# A nanobody interface with a Vibrionaceae DUF4157 domain-containing protein

The starting design is a 123-residue nanobody (VHH) that sits against a DUF4157 domain-containing protein from Vibrionaceae, using its framework as well as CDR2 and CDR3.

Target sequence: MINEVSQWIEFTVAQYMPHARKCSELASHLKGYYPEEFLENSYFLVTNDIPKPQIISSDPFLNAFIEMDVDGITYKNLYFVKPHVANNLALHVHELVHVAQWSMLGAQGFITRYISEVGSLGYDKAPLELMAYEIDNKFQSGTEVFDILGIVKQRI

Starting nanobody: EVQLVESGGGLVQPGGSLRLSCAASGFTISDNLMSWVRQAPGKGLEWIGRIRSDGSLKYNPSLESLVTISRDNSKNTLYLQMNSLRAEDTATYYCARIEYGKRGTYDSLTIYWGQGTTVTVSS

Structure prediction before any mutation:
């Protein structure tokens, strides 16, 4: 299952990357939160048809997640967002946390950990998702710029 | 508020059949995504299948030949028919409502579980 998911993700990223926008477009809004180099190597694509792997698991939480119609999802350094949330800067901050998690854990590491967390705790309680939520909530409070990659590195 | 009560479990001989029921209250089964899940002693949860509001069915491929999910909307009740039962089908069987939602602008996923009904397949 992990190899099948990884291969699907590699194919999907390769298929959509030529149509993706660079996150450096967000640099003026995210100055101090994410390094410019990180944003230049991160990508997003606005679409109503967010791709998801077509797998059936014996795990009930994972099956529920696979069938969920999500507003955004991150595969490696490319994330997809639906048009109705594409102008929400906090959502971009959230998905970029996932880009950092993918980078720091590696593809196999992220996939293994994400499946384990969702399968054992459910989507809403998965630590990788909670980390992204906590960071984007702090961003939305708007009080002070903070080093997001540093926080992810320490918590991961 | 949301309640799911499974029934119909018990002792059955190998090769036998059993129909489990899940009576729902606090919501309408036909408007929701409903699933059956089981847990054998000492094992993790195993997804059996689900029925969507439009009636479309999906099953765990390893169990598809043994089970049938159906519902009776007039009784607000979900069913699991099991045939050709084996010792390895001994488990607690749970009914579940899967609810997708939003937490602010972010996606949310909640599973509401019943208490379960125990099936023992033994000679």
């Amino acid at each position: 299952m992990i190899n099948e998911v990884s291969q699907w993700i590699e194919f999907t990223v390769a298929q959509y990357m030529p149509h993706a926008r660079k996150c450096s477009e967000l640099a003026s809004h995210l100055k101090g939160y994410y390094p410019e180099e990180f944003l230049e190597n991160s990508y997003f694509l606005v679409t109503n048809d967010i791709p998801k792997p077509q797998i059936i698991s014996s795990d009930p939480f994972l099956n529920a997640f696979i069938e969920m119609d999500v507003d955004g999802i991150t595969y490696k350094n490319l994330y997809f967002v639906k048009p109705h949330v594409a102008n929400n800067l906090a959502l971009h901050v959230h998905e970029l946390v996932h880009v950092a998690q993918w980078s720091m854990l590696g593809a196999q590491g992220f996939i293994t950990r994400y499946i384990s967390e969702v399968g054992s705790l459910g989507y809403d309680k998965a630590p990788l998702e909670l980390m992204a939520y906590e960071i984007d909530n702090k961003f939305q409070s708007g009080t002070e710029v903070f080093d997001i990659l540093g926080i992810v590195k320490q918590r991961i | 508020e949301v309640q799911l009560v499974e029934s119909g479990g018990g002792l059955v001989q190998p090769g036998g059949s059993l129909r489990l029921s899940c009576a729902a209250s606090g919501f309408t089964i036909s408007d929701n995504l409903m699933s059956w899940v089981r847990q054998a002693p000492g094992k993790g949860l195993e997804w059996i299948g689900r029925i969507r509001s439009d009636g479309s069915l999906k099953y765990n491929p390893s169990l598809e030949s043994l089970v049938t999910i159906s519902r009776d909307n007039s009784k607000n009740t979900l069913y699991l028919q099991m045939n050709s039962l084996r010792a390895e089908d001994t488990a607690t069987y749970y009914c579940a409502r899967i609810e997708y939602g939003k937490r602010g602008t972010y996606d949310s996923l909640t599973i509401y579980w019943g208490q379960g009904t125990t099936v023992t397949v033994s000679s």

All complexes here are models, and every binding outcome is a prediction drawn from them, not a measurement. Residues are numbered sequentially along each chain, not by an antibody scheme.

The nanobody's framework residues Val37, Leu45, Trp47 and Trp113 gather around target Pro60, and Trp47 forms a backbone-to-backbone hydrogen bond with target Ser58. In CDR2, Arg50, Arg52 and Lys58 form salt bridges with target Glu67.

In CDR3, Ile98, Tyr100, Leu109 and Ile111 cover a hydrophobic patch made of target Phe61, Ala64, Phe65, Met68 and Tyr123. The same loop pairs Lys102 with target Asp71, holds Asp107 near that acid too, and extends Tyr106 toward target Tyr133.

Each step alters the incumbent, meaning the best design so far.

## CDR3 and the edge of CDR2

Step 1 changes Ile98 to Arg and Leu109 to Gln, a pair predicted to be strongly deleterious. In the incumbent, both CDR3 residues touch target Ala64, and Leu109 also lies against target Phe65, Met68 and Tyr123. The variant cannot be placed reliably, so its contacts are unknown. Burying charged and polar groups on a hydrophobic surface is a likely cost, though neither change is tested alone.

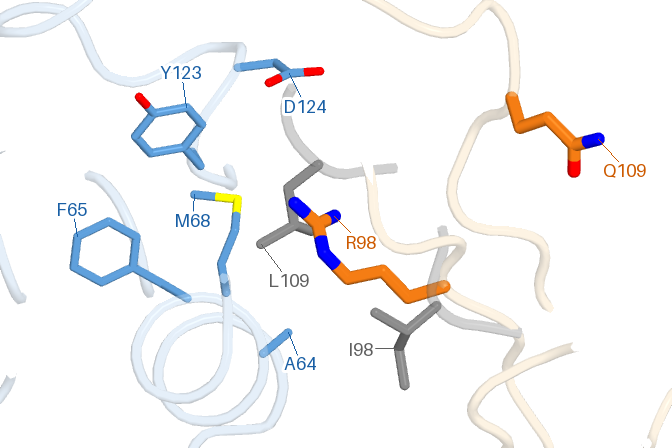
Ile98 to Arg and Leu109 to Gln, overlaid on the earlier pose near target Ala64, Phe65 and Tyr123, with old side chains gray, new ones orange and target residues blue. Each close-up shows one of several predicted models, with close polar atoms joined by dashes; the text goes by what most predictions agree on, which may be fewer bonds.

Step 2, Tyr100 to Phe with Asp107 to Pro, is predicted to be neutral. Phe100 loses the hydrogen bond to the target's Ala64 backbone and rests on its Glu67 and Met68. Pro107 meets target Tyr123 and Tyr133, removing a like charge near target Asp71 but also the aspartate's hydrogen bonds. The salt bridges from binder Lys58 and Lys102 disappear too. Gains and losses may cancel, and the starting design stays.

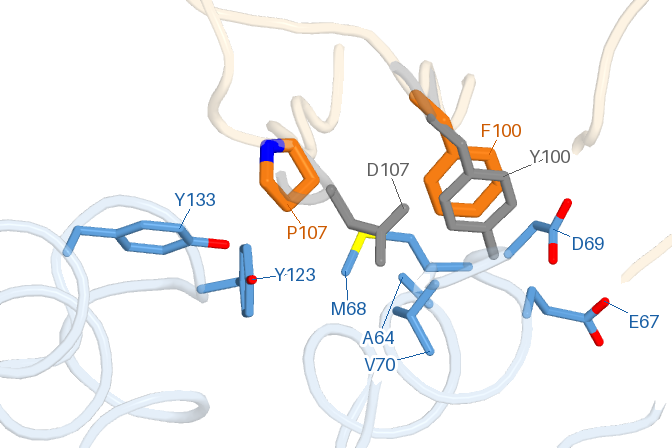
Tyr100 to Phe and Asp107 to Pro, with target Glu67, Met68, Tyr123 and Tyr133.

Changing Tyr59 to Leu in step 3 makes no appreciable difference in silico and is not kept. This CDR2 tyrosine only grazes target Ile56, and leucine finds no lasting partner, so the position appears to contribute little.

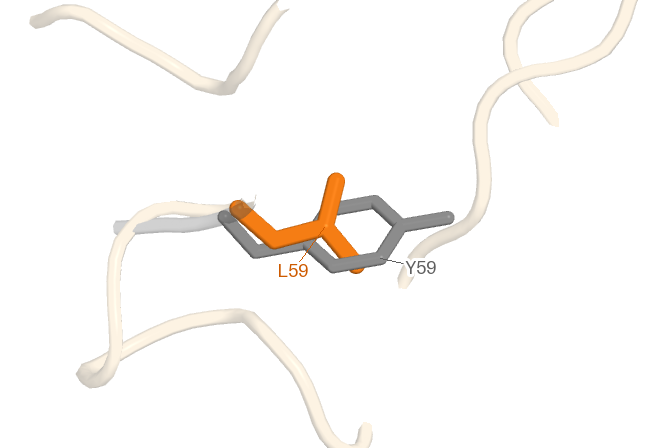
Tyr59 to Leu, with no target residue near enough to draw.

Step 4 takes Tyr100 to Phe alone, and the prediction is neutral. Without its hydroxyl, the ring gives up the hydrogen bond to target Ala64 but lies against that residue and target Glu67 and Met68. The bond therefore looks dispensable while an aromatic ring covers the site. The incumbent retains tyrosine.

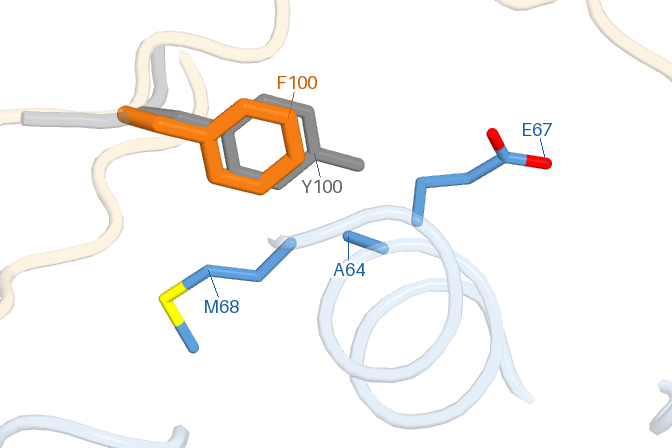
Tyr100 to Phe beside target Ala64, Glu67 and Met68.

With Leu109 to Pro, step 5 underperforms severely in silico and is discarded. No dependable complex emerges. Leucine both covers the hydrophobic patch and makes a backbone hydrogen bond to target Asp124. Proline has less reach, lacks an amide hydrogen and constrains the loop, any of which could explain the result.

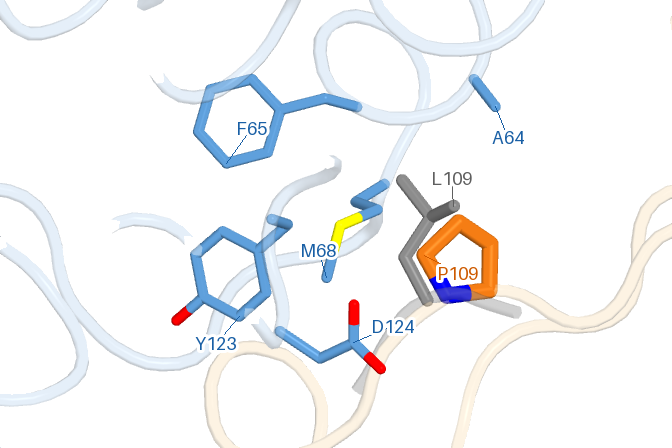
Leu109 to Pro, with target Ala64, Phe65, Met68, Tyr123 and Asp124.

Step 6 combines Arg52 to Thr with Tyr100 to Trp and is predicted to be neutral. Thr52 gives up the salt bridge to target Glu67, while Trp100 spreads across target Glu67, Met68 and Asp69. Binder Tyr106 shifts its hydrogen bond from target Asp136 to Asn137. Either the salt bridge matters little or the new contacts offset its loss, and neither change is adopted.

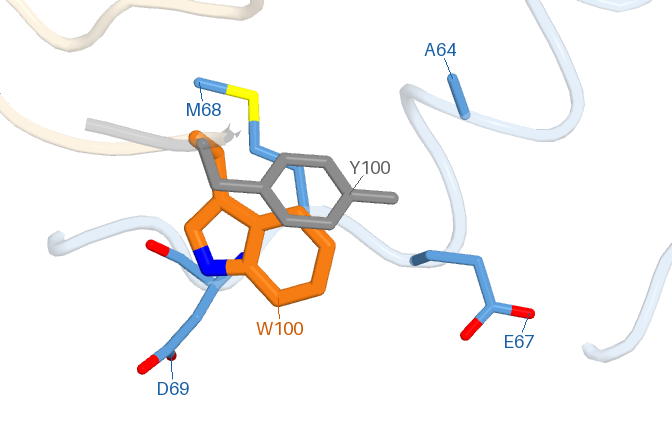
Tyr100 to Trp near target Ala64, Glu67, Met68 and Asp69.

## The hydrophobic patch and its acidic border

In step 7, Leu109 to Ile outperforms the starting design in silico and gives a new incumbent. Isoleucine keeps the same target partners, Ala64, Phe65, Met68 and Tyr123, along with the backbone hydrogen bond to Asp124. Nearby, binder Tyr100 picks up target Glu67, Asp107 trades target Val70 for Tyr123, and Tyr106 leaves target Leu91 and His94. These contacts do not clearly explain the gain. A β-branched side chain may fit more closely or steady the loop.

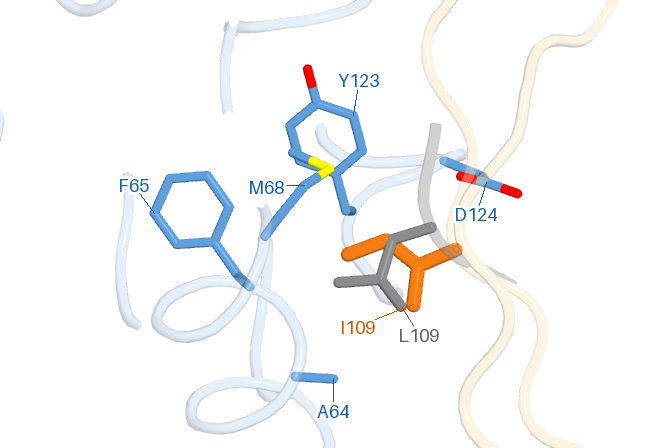
Leu109 to Ile, with target Ala64, Phe65, Met68, Tyr123 and Asp124.

Step 8 brings Ser108 to Asp and Ile109 to Phe, which together are predicted to be deleterious. Serine only brushes target Asp124, whereas aspartate presses a second negative charge against it. Phe109 reaches target Phe61 but loses the backbone hydrogen bond to target Asp124. Repulsion, extra bulk or both may displace the loop, and Ser108 and Ile109 remain.

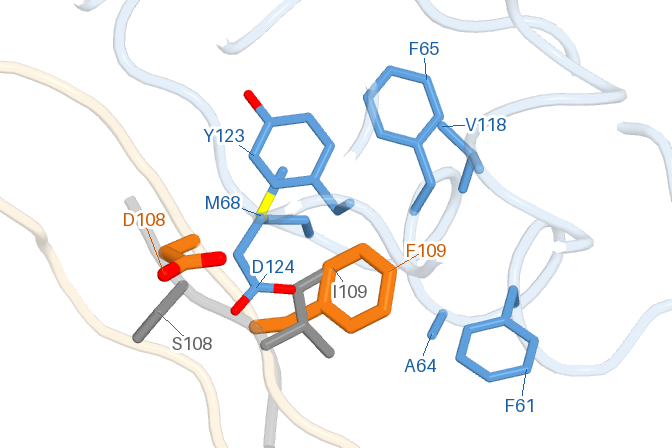
Ser108 to Asp and Ile109 to Phe near target Phe61, Phe65, Tyr123 and Asp124.

Tyr100 to Phe and Tyr106 to Arg, in step 9, are predicted to be beneficial, and both carry forward. Phe100 stays on target Glu67 and Met68 while leaving Ala64. Arg106 lies against target Tyr133 as the tyrosine does, and binder Arg50 adds packing against target Glu67. Arginine may suit an aromatic partner in acidic surroundings. Phe100 alone is neutral in step 4, but on a different background, so the gain belongs to the pair.

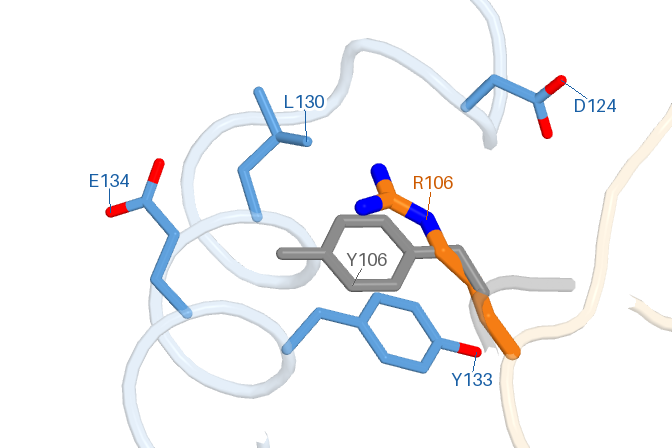
Tyr106 to Arg among target Asp124, Leu130, Tyr133 and Glu134.

## Around target Glu67 and Ile56

Step 10 changes Arg50 to Trp and Asp107 to Pro, and comes out level with the incumbent in silico. Trp50 replaces the salt bridge to target Glu67 with packing along target Asn63, Ala64 and Glu67. Pro107 keeps contact with target Met68 and Tyr123, shedding both the like charge near target Asp71 and the backbone hydrogen bond to target Tyr133. These exchanges may balance, and neither is kept.

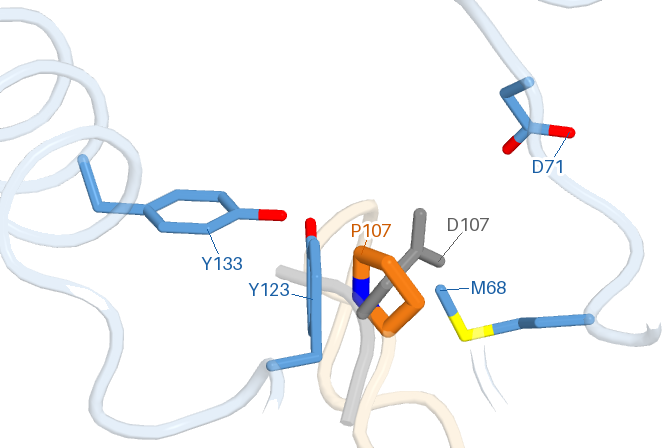
Asp107 to Pro beside target Met68, Asp71, Tyr123 and Tyr133.

For step 11, Leu33 to Tyr with Arg50 to Glu, the prediction is strongly deleterious. Both original residues touch target Glu67, Leu33 from CDR1 and Arg50 through a salt bridge as well as packing. The variant has no trustworthy placement. Turning an attractive charge pair into a repulsive one is a plausible cause, although the larger tyrosine could also crowd the site.

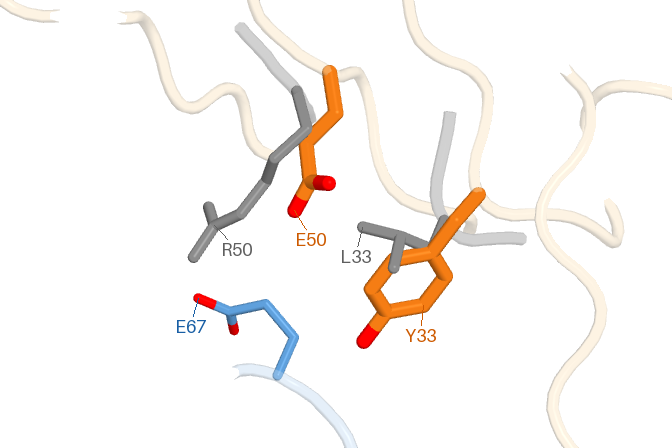
Leu33 to Tyr and Arg50 to Glu around target Glu67.

Step 12, Lys58 to Asn and Phe100 to Asn, underperforms by a wide margin in silico. Asn58 loses the lysine's contact with target Ile56. Asn100 still touches target Met68 and gains a hydrogen bond to the target's Asp69 backbone, but leaves its Glu67. New hydrogen bonds, including one from binder Arg50 to target Asn63, apparently cannot make up for the lost packing.

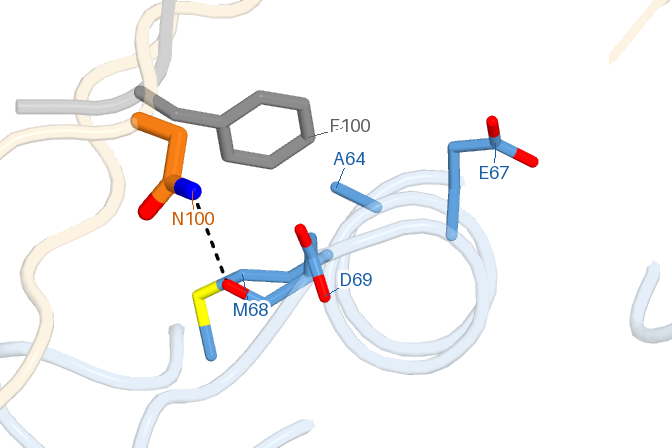
Phe100 to Asn, with target Ala64, Glu67, Met68 and Asp69.

Step 13 pairs Lys58 to Asn with Phe100 to His and is also predicted to be strongly deleterious. Position 58 again loses target Ile56, and histidine sits on target Met68 and Asp69, away from Glu67. The shared Asn58 is a suspect in both steps, but each also puts a smaller, more polar residue at position 100, so the causes cannot be separated. The step 9 design remains the incumbent.

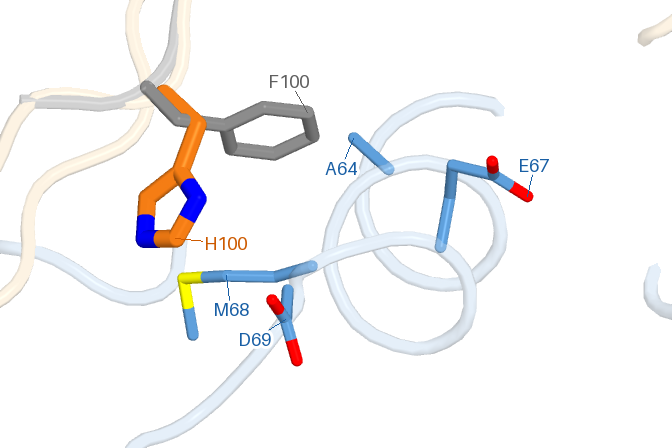
Phe100 to His, with target Ala64, Glu67, Met68 and Asp69.

## CDR3 near target Asp71 and the neighboring helices

In step 14, Asp107 to Phe and Ile109 to Trp underperform heavily in silico. Phe107 removes the like charge, adds packing on target Val70 and Asp71, and keeps the backbone hydrogen bond to target Tyr133. Trp109 extends to target Phe61, Val118 and Gly122 but, like Phe109 earlier, loses the backbone hydrogen bond to target Asp124. Large rings may touch more surface while keeping the loop from seating properly.

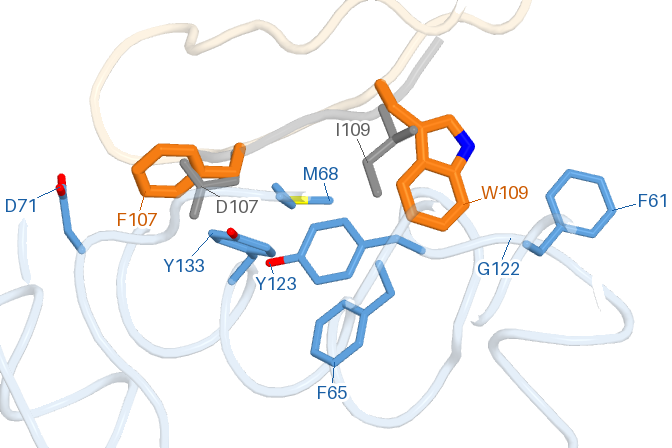
Asp107 to Phe and Ile109 to Trp among target Phe61, Met68, Asp71, Tyr123 and Tyr133.

Step 15 changes Lys58 to Trp and Asp107 to Trp, with a large deleterious effect predicted. Trp58 still meets target Ile56. Trp107 retains target Met68, Tyr123 and the backbone hydrogen bond to Tyr133, and now rests against target Asp71. The contacts do not account for the drop, though the added bulk may be hard to accommodate.

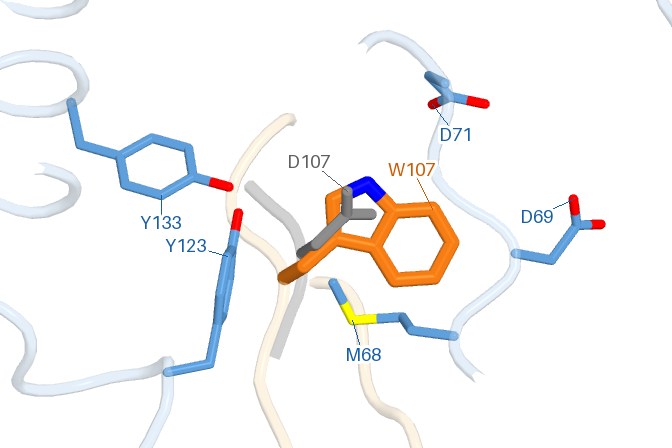
Asp107 to Trp near target Met68, Asp71, Tyr123 and Tyr133.

With Lys58 to Leu and Asp107 to Glu, step 16 outperforms the incumbent in silico and replaces it. Leu58 offers target Ile56 a wholly nonpolar partner. Glu107 moves from target Met68 and Tyr123 to Val70, gains a hydrogen bond to the target's Asp71 backbone, and keeps its own backbone bond to target Tyr133. Its charge is still near target Asp71, so the like-charge pairing persists. A better hydrophobic match, longer reach or both could explain the gain.

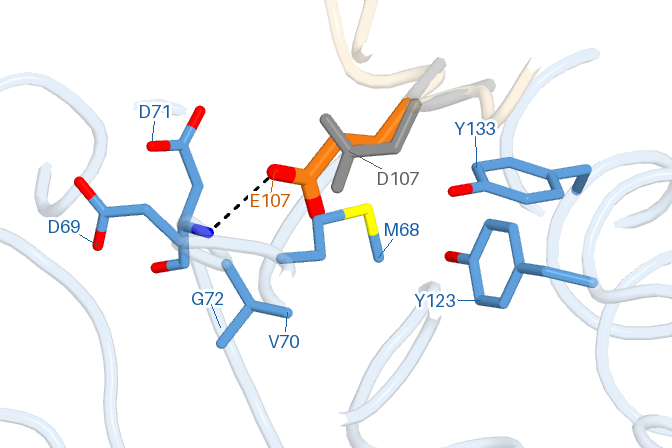
Asp107 to Glu near target Met68, Val70, Asp71, Tyr123 and Tyr133.

Step 17, Thr105 to Met, is predicted to be neutral and is not kept. Both side chains lie against target Ala90 and Leu91. Methionine exchanges the hydrogen bond to target Asp136 for packing on that residue and target His94, apparently an even trade.

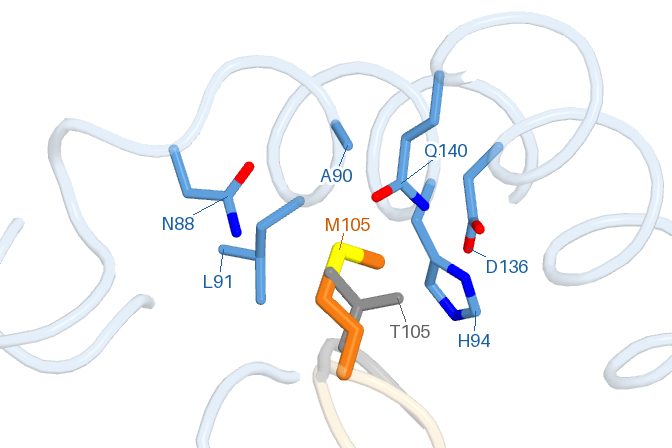
Thr105 to Met, with target Ala90, Leu91, His94 and Asp136.

## The whole interface

The best design is that of step 16, which far outperforms the start in silico. It carries Lys58 to Leu, Tyr100 to Phe, Tyr106 to Arg, Asp107 to Glu and Leu109 to Ile.

Final nanobody: EVQLVESGGGLVQPGGSLRLSCAASGFTISDNLMSWVRQAPGKGLEWIGRIRSDGSLLYNPSLESLVTISRDNSKNTLYLQMNSLRAEDTATYYCARIEFGKRGTRESITIYWGQGTTVTVSS

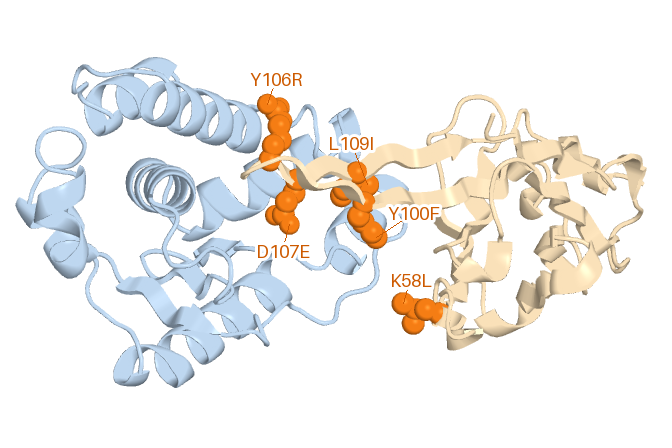
The final complex, with the target pale blue, the binder pale orange and side chains that differ from the start as orange spheres.

The predictions favor a binder that covers the target's hydrophobic patch without crowding it. Binder position 109 does best with a medium-sized aliphatic side chain, isoleucine ahead of leucine, and a backbone hydrogen bond to target Asp124. Position 100 accepts Phe, Tyr or Trp over target Glu67 and Met68. The framework contacts around target Pro60 are present in the final design, but no step changes those residues.

Around this core, the favored design has Leu58 on target Ile56, Arg106 on target Tyr133 and Glu107 reaching the target's Asp71 backbone, each adopted as part of a pair. Arg50 and Arg52 face target Glu67, though either salt bridge can be given up in a neutral combination. Binder positions 59 and 105 tolerate the changes tried.

The predictions disfavor proline at binder position 109. On the evidence of paired changes, they also disfavor polar residues at 98 and 109, large rings at 107 or 109, small polar residues at 58 and 100, and new acids at 50 or 108 facing target Glu67 or Asp124.